The target is the PB1 domain of the auxin-responsive protein IAA19 from Arabidopsis thaliana: LGYVKVSMDGVPYLRKMDLGSSQGYDDLAFALDKLFGFRGIGVALKDGDNCEYVTIYEDKDGDWMLAGDVPWGMFLESCKRLRIMKRSD

The starting binder is a nanobody of 118 residues: QVQLQESGGGLVQAGGSLRLSCAASAAWSQGQYNGWYRQAPGKERAAAAAAGRPKQRKAADSVKGRFTISRDNAKNTVYLQMNSLKPEDTAVYYCAAKDEHKGHSRYWGQGTQVTVSS

Here is the predicted structure of the unmutated complex.
Amino acid sequence: LGYVKVSMDGVPYLRKMDLGSSQGYDDLAFALDKLFGFRGIGVALKDGDNCEYVTIYEDKDGDWMLAGDVPWGMFLESCKRLRIMKRSD
Amino acid sequence: QVQLQESGGGLVQAGGSLRLSCAASAAWSQGQYNGWYRQAPGKERAAAAAAGRPKQRKAADSVKGRFTISRDNAKNTVYLQMNSLKPEDTAVYYCAAKDEHKGHSRYWGQGTQVTVSS
């Protein structure tokens, strides 16, 4: 556990967050919204199919994964960085 | 709502293998999270393996290299292949699927017991 870098497409800065301070994907969604000025990231994390953004992460195997696709515990042990990615098309 | 039914548990010697199945009562939607959890005596339920999008298959560090999750969408079934079993793998194994109507809630099966003897 520890701090991870978080980027958001269209935003010129990176943020860091301590994933260990979140207790699940709901907490993560709120924390990401707070970090980036409540730009609708929480909605995107909960309902990615209908949102402008999708939250992805790089795991320690080098694979890019959708946040929420694996159990929280596995996410915590494997997440190297987060990216809030703007959906194409 | 979707109902999940685990099967394939049982008693096995250390070093052995088992294959668990989890059948769903209705078709999964694309992108639905599927995973296997386990709960050992006196411990909290913990994740063991998960199937992610598009075709990612991941196992928890404690069982990586020994457990493999797979999914057959045509049969609405997920599997957990467990190899090189150890006594510490003894637990009730549950499958789970994400509740589409409530973005973070899960459907759980009733569990299947796996006992690994030394």

The site on the target has two kinds of surface. Asp59, Asp61, Asp63 and Asp69 supply negative charge, while Met65, Val70, Pro71 and Met74 offer nonpolar packing. From the binder's CDR2 loop, Lys58 pairs with the Asp59, Asp61 and Asp63 cluster, Arg53 pairs with Asp69, and Ala50 lies on the patch around Pro71, as do framework residues Tyr37 and Ala47.

Numbering runs sequentially along each chain and follows no antibody scheme. Every structure and every verdict on binding here comes from computation, not from experiment. Each trial modifies the working design, the best one found so far.

Trial 1 makes three replacements in CDR2: Arg53 to Thr, Gln56 to Phe and Ala59 to Asn. Besides its salt bridge, Arg53 touches target Leu66, while Gln56 rests on target Asp63 and Met65 and Ala59 grazes Met74. Relative to the working design, the variant has a weaker predicted association with the target. It cannot be placed reliably, so its contacts are unknown, though giving up a positive charge beside Asp69 may contribute.

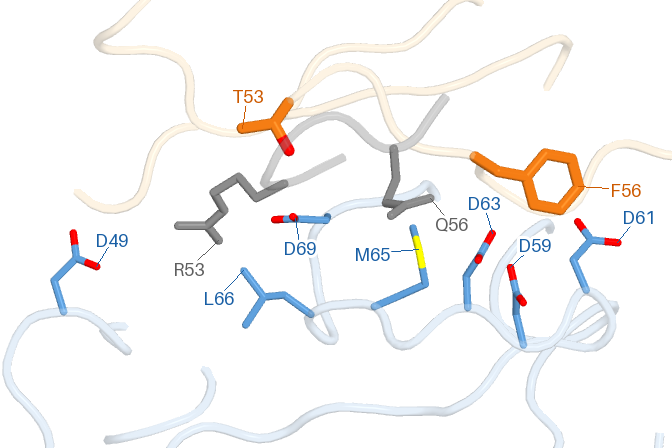
Gln56 to Phe and Arg53 to Thr are laid onto the earlier pose near target Asp63, Met65 and Asp69, with old side chains gray, new ones orange and target residues blue. These views use one predicted model apiece and draw its polar contacts as dashes; a bond that most other predictions lack is treated as absent in the text.

Trial 2 combines Gly31 to Arg in CDR1 with Ala50 to Leu and Arg53 to Thr. Gly31 has no stable partner, Ala50 sits against target Val70, Pro71 and Met74, and Arg53 pairs with Asp69. These replacements are expected to weaken binding. No dependable binding mode emerges. Leucine may be too large for the space that alanine fills, but its effect cannot be separated from the others.

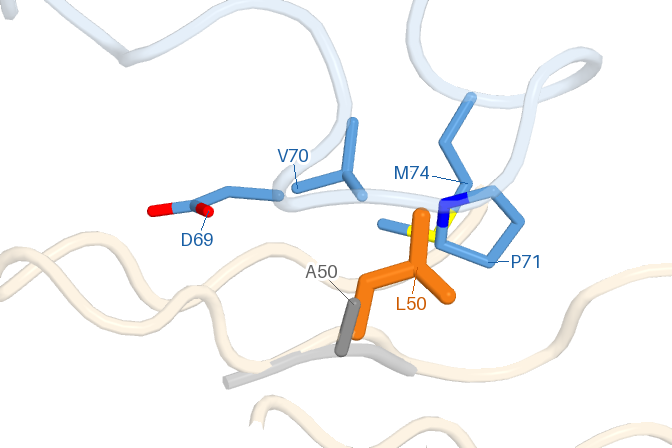
Ala50 to Leu is overlaid on the earlier pose beside target Val70, Pro71 and Met74.

Trial 3 takes Ala50 to Leu, Gln56 to Lys and, in CDR3, Gly103 to Leu. Ala50 meets the target's Pro71 patch, Gln56 meets Asp63 and Met65, and Gly103 makes no lasting contact. For this variant, the predicted affinity declines. Its position is uncertain even though Arg53 is retained, which adds to the suspicion of crowding at position 50.

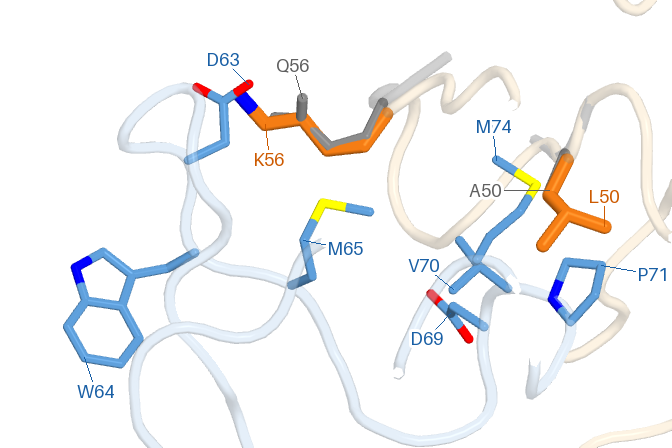
Ala50 to Leu and Gln56 to Lys are overlaid on the earlier pose near target Asp63, Met65 and Pro71.

Trial 4 changes Gln32 to Arg in CDR1 and Ser105 to Phe in CDR3. Neither original residue holds a contact with the target. Relative to the working design, the pair greatly strengthens the modelled association, and both replacements are carried forward.

Phe105 now lies against target Pro71, which binder Tyr33 leaves, and binder His101 gains contact with target Gly68. Aromatic rings pack well against proline, so this is a plausible source of the gain. Arg32 finds no steady partner, but its charge could still help near an acidic surface.

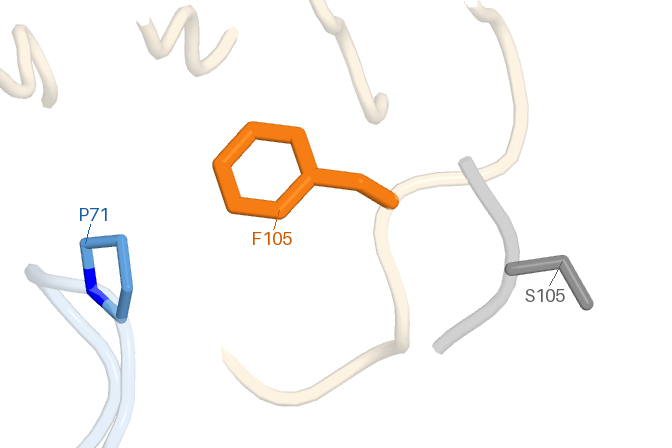
Ser105 to Phe appears beside target Pro71, with the old binder laid onto the new pose.

Trial 5 changes Arg53 to His and Phe105 to Ile. At this stage Arg53 rests on target Leu66 and Asp69, and Phe105 on Pro71. The two replacements are expected to weaken binding sharply, and the variant has no well-defined placement. Branched isoleucine may substitute poorly for a flat ring, and histidine lacks both the reach and the dependable charge of arginine.

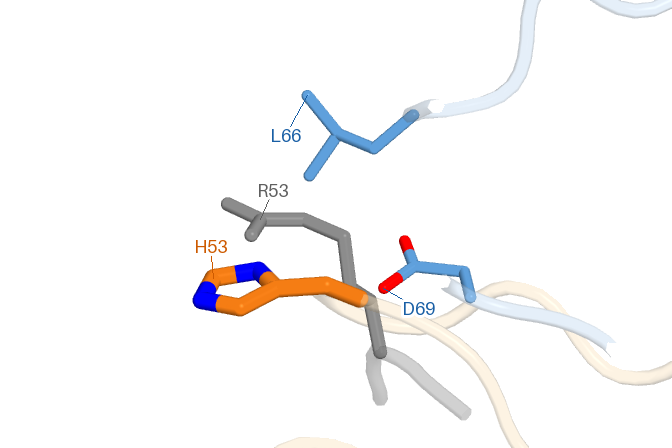
Arg53 to His is shown with target Leu66 and Asp69.

Trial 6 brings Gly52 to Thr in CDR2 together with His101 to Arg and Lys102 to Gly in CDR3. Gly52 has no regular contact. His101 touches target Gly68 and hydrogen bonds to the Ala67 backbone, while Lys102 touches target Leu45 and Lys46 and bonds to the Leu45 backbone. For this variant, the computed affinity improves, and all three join the working design.

Thr52 meets target Asp69. Arg101 lies along the target loop from Leu66 to Asp69 and hydrogen bonds to the backbone of Ala44 and Leu45, while Gly102 forms a main-chain hydrogen bond with target Gly68. A flexible glycine may let CDR3 settle closer to this loop, although no single replacement can be credited.

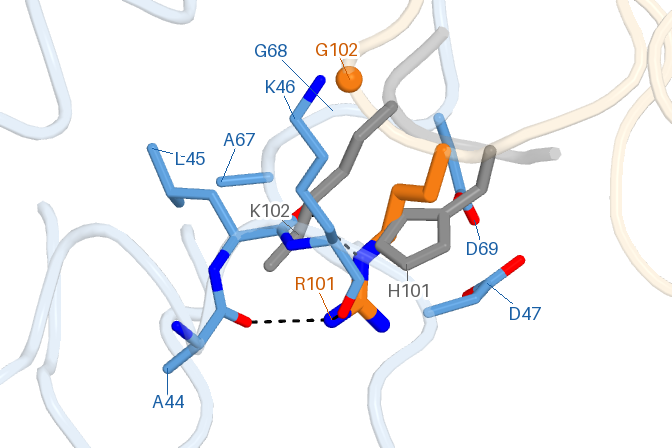
His101 to Arg and Lys102 to Gly are shown with target Ala44, Leu45, Gly68 and Asp69.

Trial 7 changes Glu100 to Tyr and Gly102 to Thr, both in CDR3. Glu100 has no steady partner, and Gly102 holds the backbone bond to target Gly68. Relative to the working design, the predicted association is much weaker. No reliable complex is obtained. Threonine permits fewer backbone conformations than glycine and may distort the loop, but the bulky tyrosine could also be responsible.

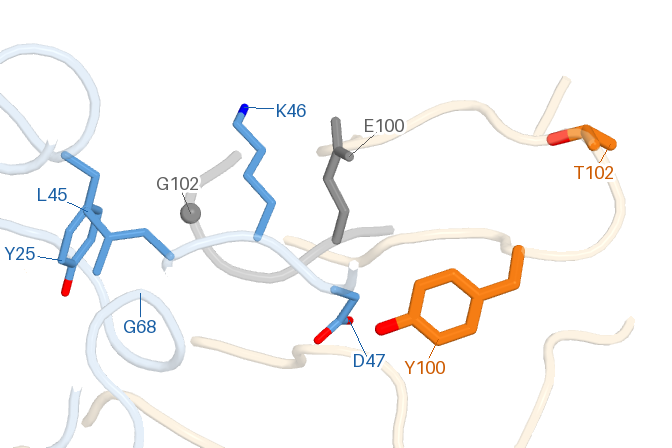
Glu100 to Tyr and Gly102 to Thr are overlaid on the earlier pose near target Leu45, Lys46 and Gly68.

Trial 8 changes Tyr33 to Trp in CDR1 and Pro54 to Ala in CDR2. Tyr33 touches and hydrogen bonds to target Asp69, whereas Pro54 makes no stable contact. The replacements are expected to improve binding, and both are kept.

Trp33 preserves the interactions of tyrosine, and Ala54 remains without a partner. Elsewhere, binder Gln56 gains a hydrogen bond to the backbone of target Trp64, and binder Arg101 trades its bonds to Ala44 and Leu45 for a salt bridge with Asp69. The benefit may therefore be indirect, arising from a small resettling of the loops.

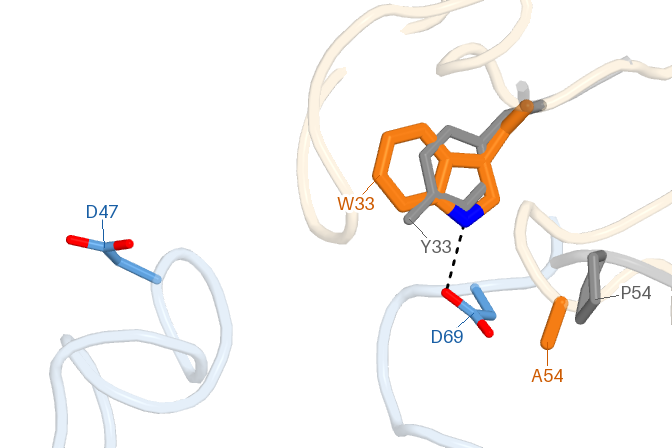
Tyr33 to Trp and Pro54 to Ala are shown with target Asp47 and Asp69.

Trial 9 changes Lys58 to Ala and Ala59 to Ile. Lys58 forms salt bridges with target Asp59, Asp61 and Asp63 and leans on Met65, while Ala59 only brushes Met74. For this variant, the predicted affinity declines steeply, and its orientation is unresolved. Alanine can neither reach nor neutralize the aspartate cluster, which is a likely cost whatever isoleucine does.

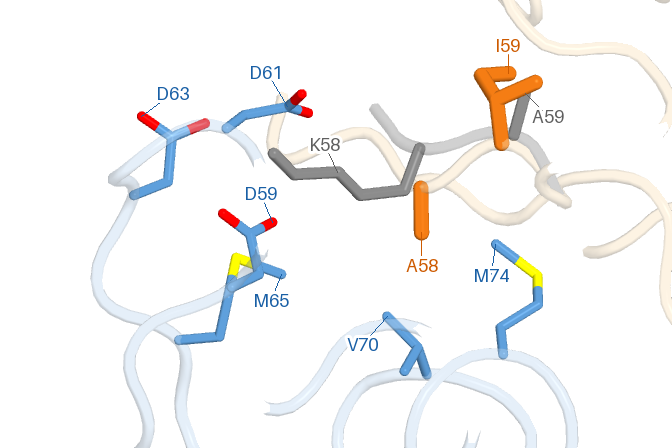
Lys58 to Ala and Ala59 to Ile are overlaid on the earlier pose near target Asp59, Asp61, Asp63 and Met74.

Trial 10 pairs Lys58 to Ala with Gly103 to Tyr. The lysine serves the target's aspartate cluster, and the glycine has no lasting contact. Relative to the working design, the modelled association is far weaker. Again the binder finds no convincing placement. Seeing this with a different companion replacement supports the inference that the lysine matters.

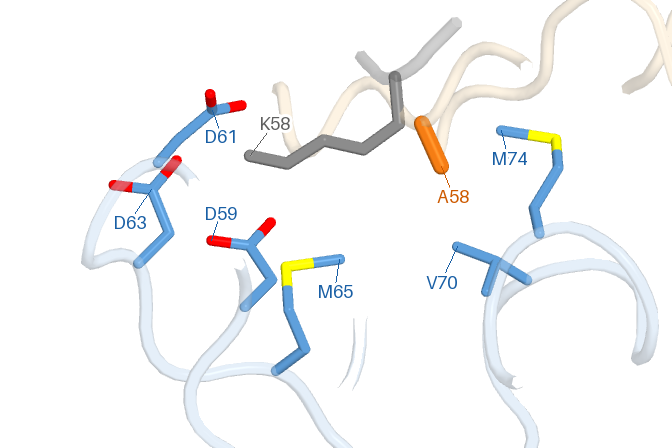
Lys58 to Ala is overlaid on the earlier pose beside target Asp59, Asp61 and Asp63.

Trial 11 pairs Gln56 to Lys with Gly103 to Tyr. Gln56 bonds to the backbone of target Trp64 and rests on Met65, while Gly103 is unengaged. The combination is expected to weaken binding greatly.

Both new side chains nevertheless find partners. Lys56 forms a salt bridge with target Asp63 but lacks the Trp64 bond. Tyr103 hydrogen bonds to target Asp26 and also touches Tyr25, Leu45, Lys46 and Gly68. Meanwhile, binder Arg101 loses its packing along target Leu66, Ala67 and Gly68. The likely lesson is that new contacts can be worth less than those they displace.

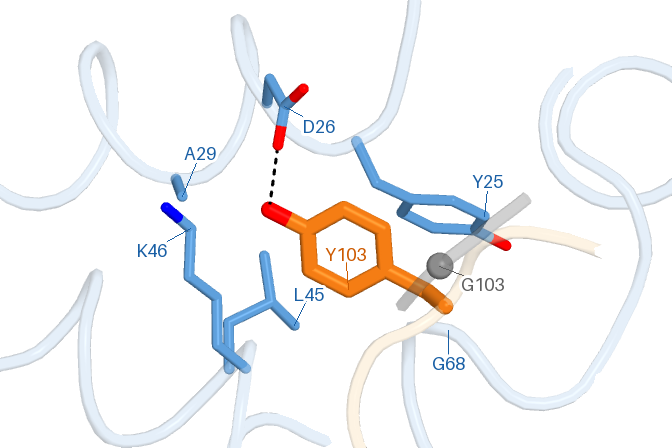
Gly103 to Tyr is shown among target Tyr25, Asp26, Leu45, Lys46 and Gly68.

Trial 12 changes Gly102 to Lys and His104 to Tyr in CDR3. In the current model, Gly102 only skims target Tyr25, Leu45, Lys46 and Gly68, and His104 skims Asp26. For this variant, the computed affinity falls a long way.

Neither new residue holds a contact. Binder Arg53 regains a backbone hydrogen bond with target Asp69, but Trp33 loses its bond to that residue and Arg101 lifts off Leu66 and Ala67. As in trial 7, a side chain at position 102 may disturb the shape of CDR3.

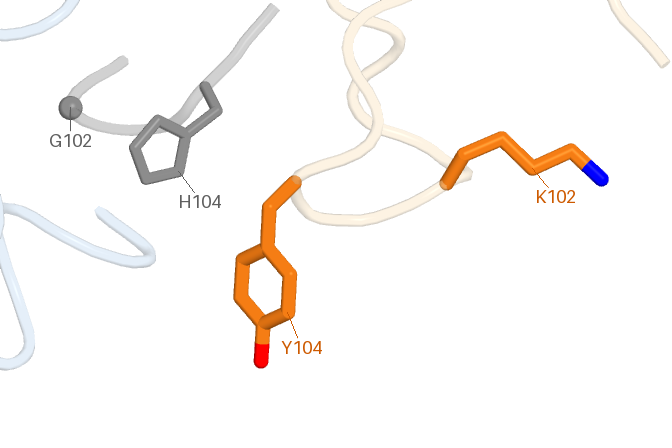
Gly102 to Lys and His104 to Tyr are shown with the old binder laid onto the new pose and no target residue near enough to draw.

Trial 13 combines Gln56 to Lys with Lys58 to Ala. Gln56 engages target Trp64 and Met65, and Lys58 the aspartate cluster. Relative to the working design, the predicted association weakens severely, and no trustworthy arrangement emerges. The net charge of CDR2 is unchanged, which suggests that the exact location of its lysine matters.

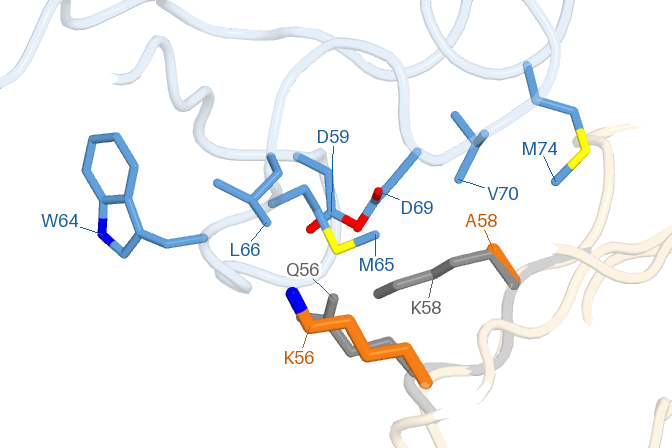
Lys58 to Ala and Gln56 to Lys are overlaid on the earlier pose near target Asp59, Trp64 and Met65.

Trial 14 takes Gln30 to Ser in CDR1, Gln56 to Lys and Gly103 to Tyr. Of the original residues, only Gln56 has steady contacts, with target Trp64 and Met65. The set is expected to weaken binding greatly. Lys56 and Tyr103 repeat their contacts from trial 11, and Ser30 makes none. Binder Arg101 gains a salt bridge with target Asp47, but this apparently cannot offset the other changes, including its departure from Leu66, Ala67 and Gly68.

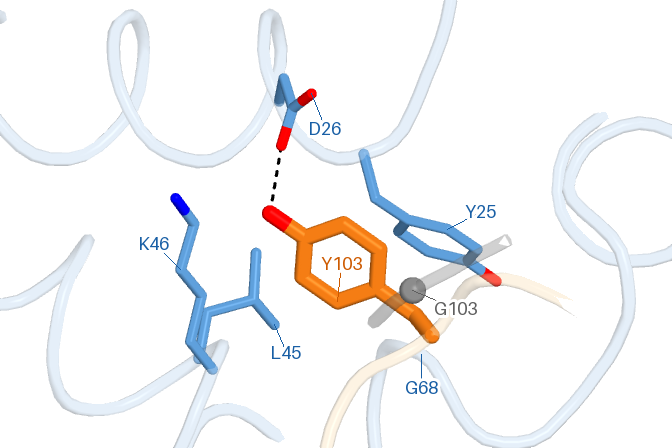
Gly103 to Tyr is shown with target Tyr25, Asp26, Leu45, Lys46 and Gly68.

Trial 15 changes Thr52 to Ala and Lys58 to Arg. Thr52 lies against target Asp69, and Lys58 against the aspartate cluster. For this variant, the predicted affinity drops sharply, leaving the binding mode undetermined. Arginine keeps the positive charge, so its broader tip may fit poorly, the threonine contact may be important, or both.

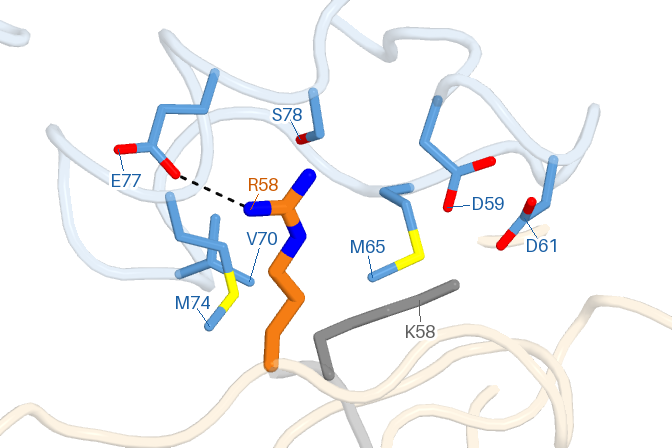
Lys58 to Arg is shown with target Asp59, Asp61 and Met65.

Trial 16 changes Ala50 to Val and Gln56 to Met. Ala50 contacts target Val70, Pro71 and Met74, and Gln56 contacts Trp64 and Met65. Relative to the working design, the modelled association is much weaker, with no secure placement. Valine may crowd the patch, as suspected for leucine, and methionine cannot reproduce the hydrogen bonding of an amide.

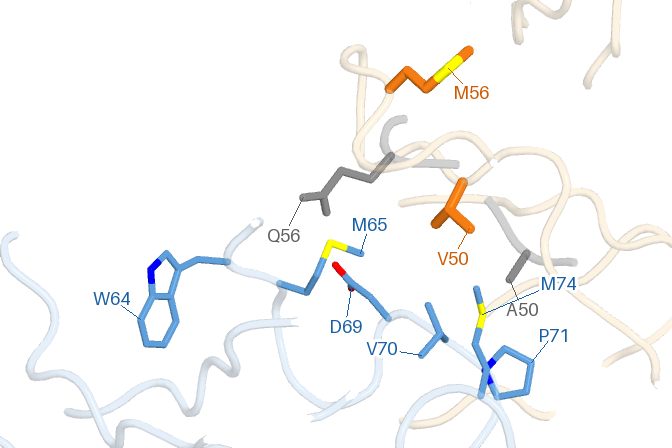
Gln56 to Met and Ala50 to Val are shown with target Trp64, Met65, Val70, Pro71 and Met74.

Trial 17 changes Ala50 to Leu and Arg101 to Tyr. Ala50 occupies the target's Pro71 patch, while Arg101 runs along target Leu66 to Asp69 and pairs with that aspartate. These replacements are expected to weaken binding severely. The new contacts cannot be assigned with confidence, but excess bulk at position 50 and lost charge at 101 are both plausible causes.

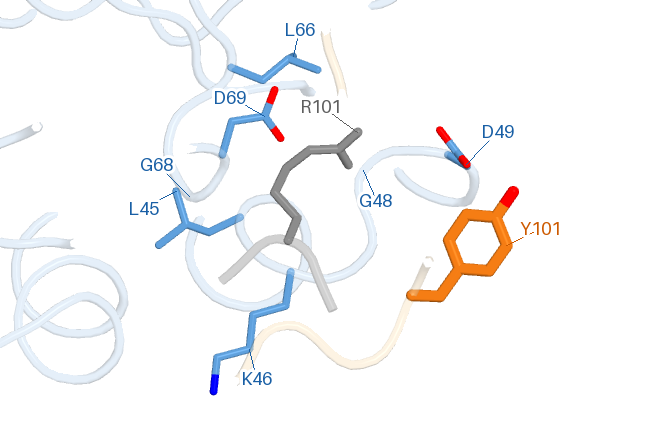
Arg101 to Tyr is overlaid on the earlier pose near target Leu66, Gly68 and Asp69.

The best design overall is the one reached in trial 8: QVQLQESGGGLVQAGGSLRLSCAASAAWSQGRWNGWYRQAPGKERAAAAAATRAKQRKAADSVKGRFTISRDNAKNTVYLQMNSLKPEDTAVYYCAAKDERGGHFRYWGQGTQVTVSS

It carries Gln32 to Arg, Tyr33 to Trp, Gly52 to Thr, Pro54 to Ala, His101 to Arg, Lys102 to Gly and Ser105 to Phe. Its interface is modelled with confidence, and it is predicted to bind far better than the starting nanobody.

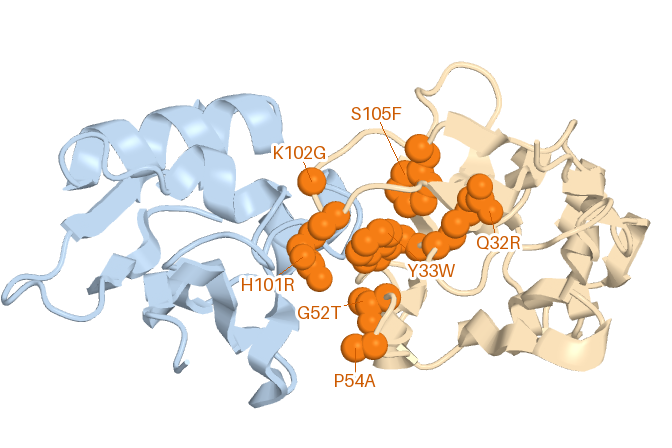
The whole final complex shows the target in pale blue and the binder in pale orange, with side chains that differ from the start as orange spheres.

Because the replacements come in groups, the preferences of individual positions remain inferences. For the target's acidic surface, the predictions favor precisely placed positive charge: binder Lys58 at the Asp59, Asp61 and Asp63 cluster, and binder Arg101 along the loop leading to Asp69. Binder Trp33 and Thr52 also attend Asp69, and Gln56 offers a neutral hydrogen-bonding group to the target's Trp64 backbone. The framework adds salt bridges that no trial tests, from binder Asp61 to target Lys60 and from binder Lys64 to target Asp61.

Around target Pro71, the predictions favor aromatic rings, as in binder Phe105 and the unvaried Tyr37, alongside a residue as small as alanine at 50. They also favor glycine at 102 and 103, probably to keep Arg101 seated. They disfavor designs that enlarge position 50, replace Gln56 or Lys58, or add CDR3 bulk at the expense of the packing between Arg101 and the target loop.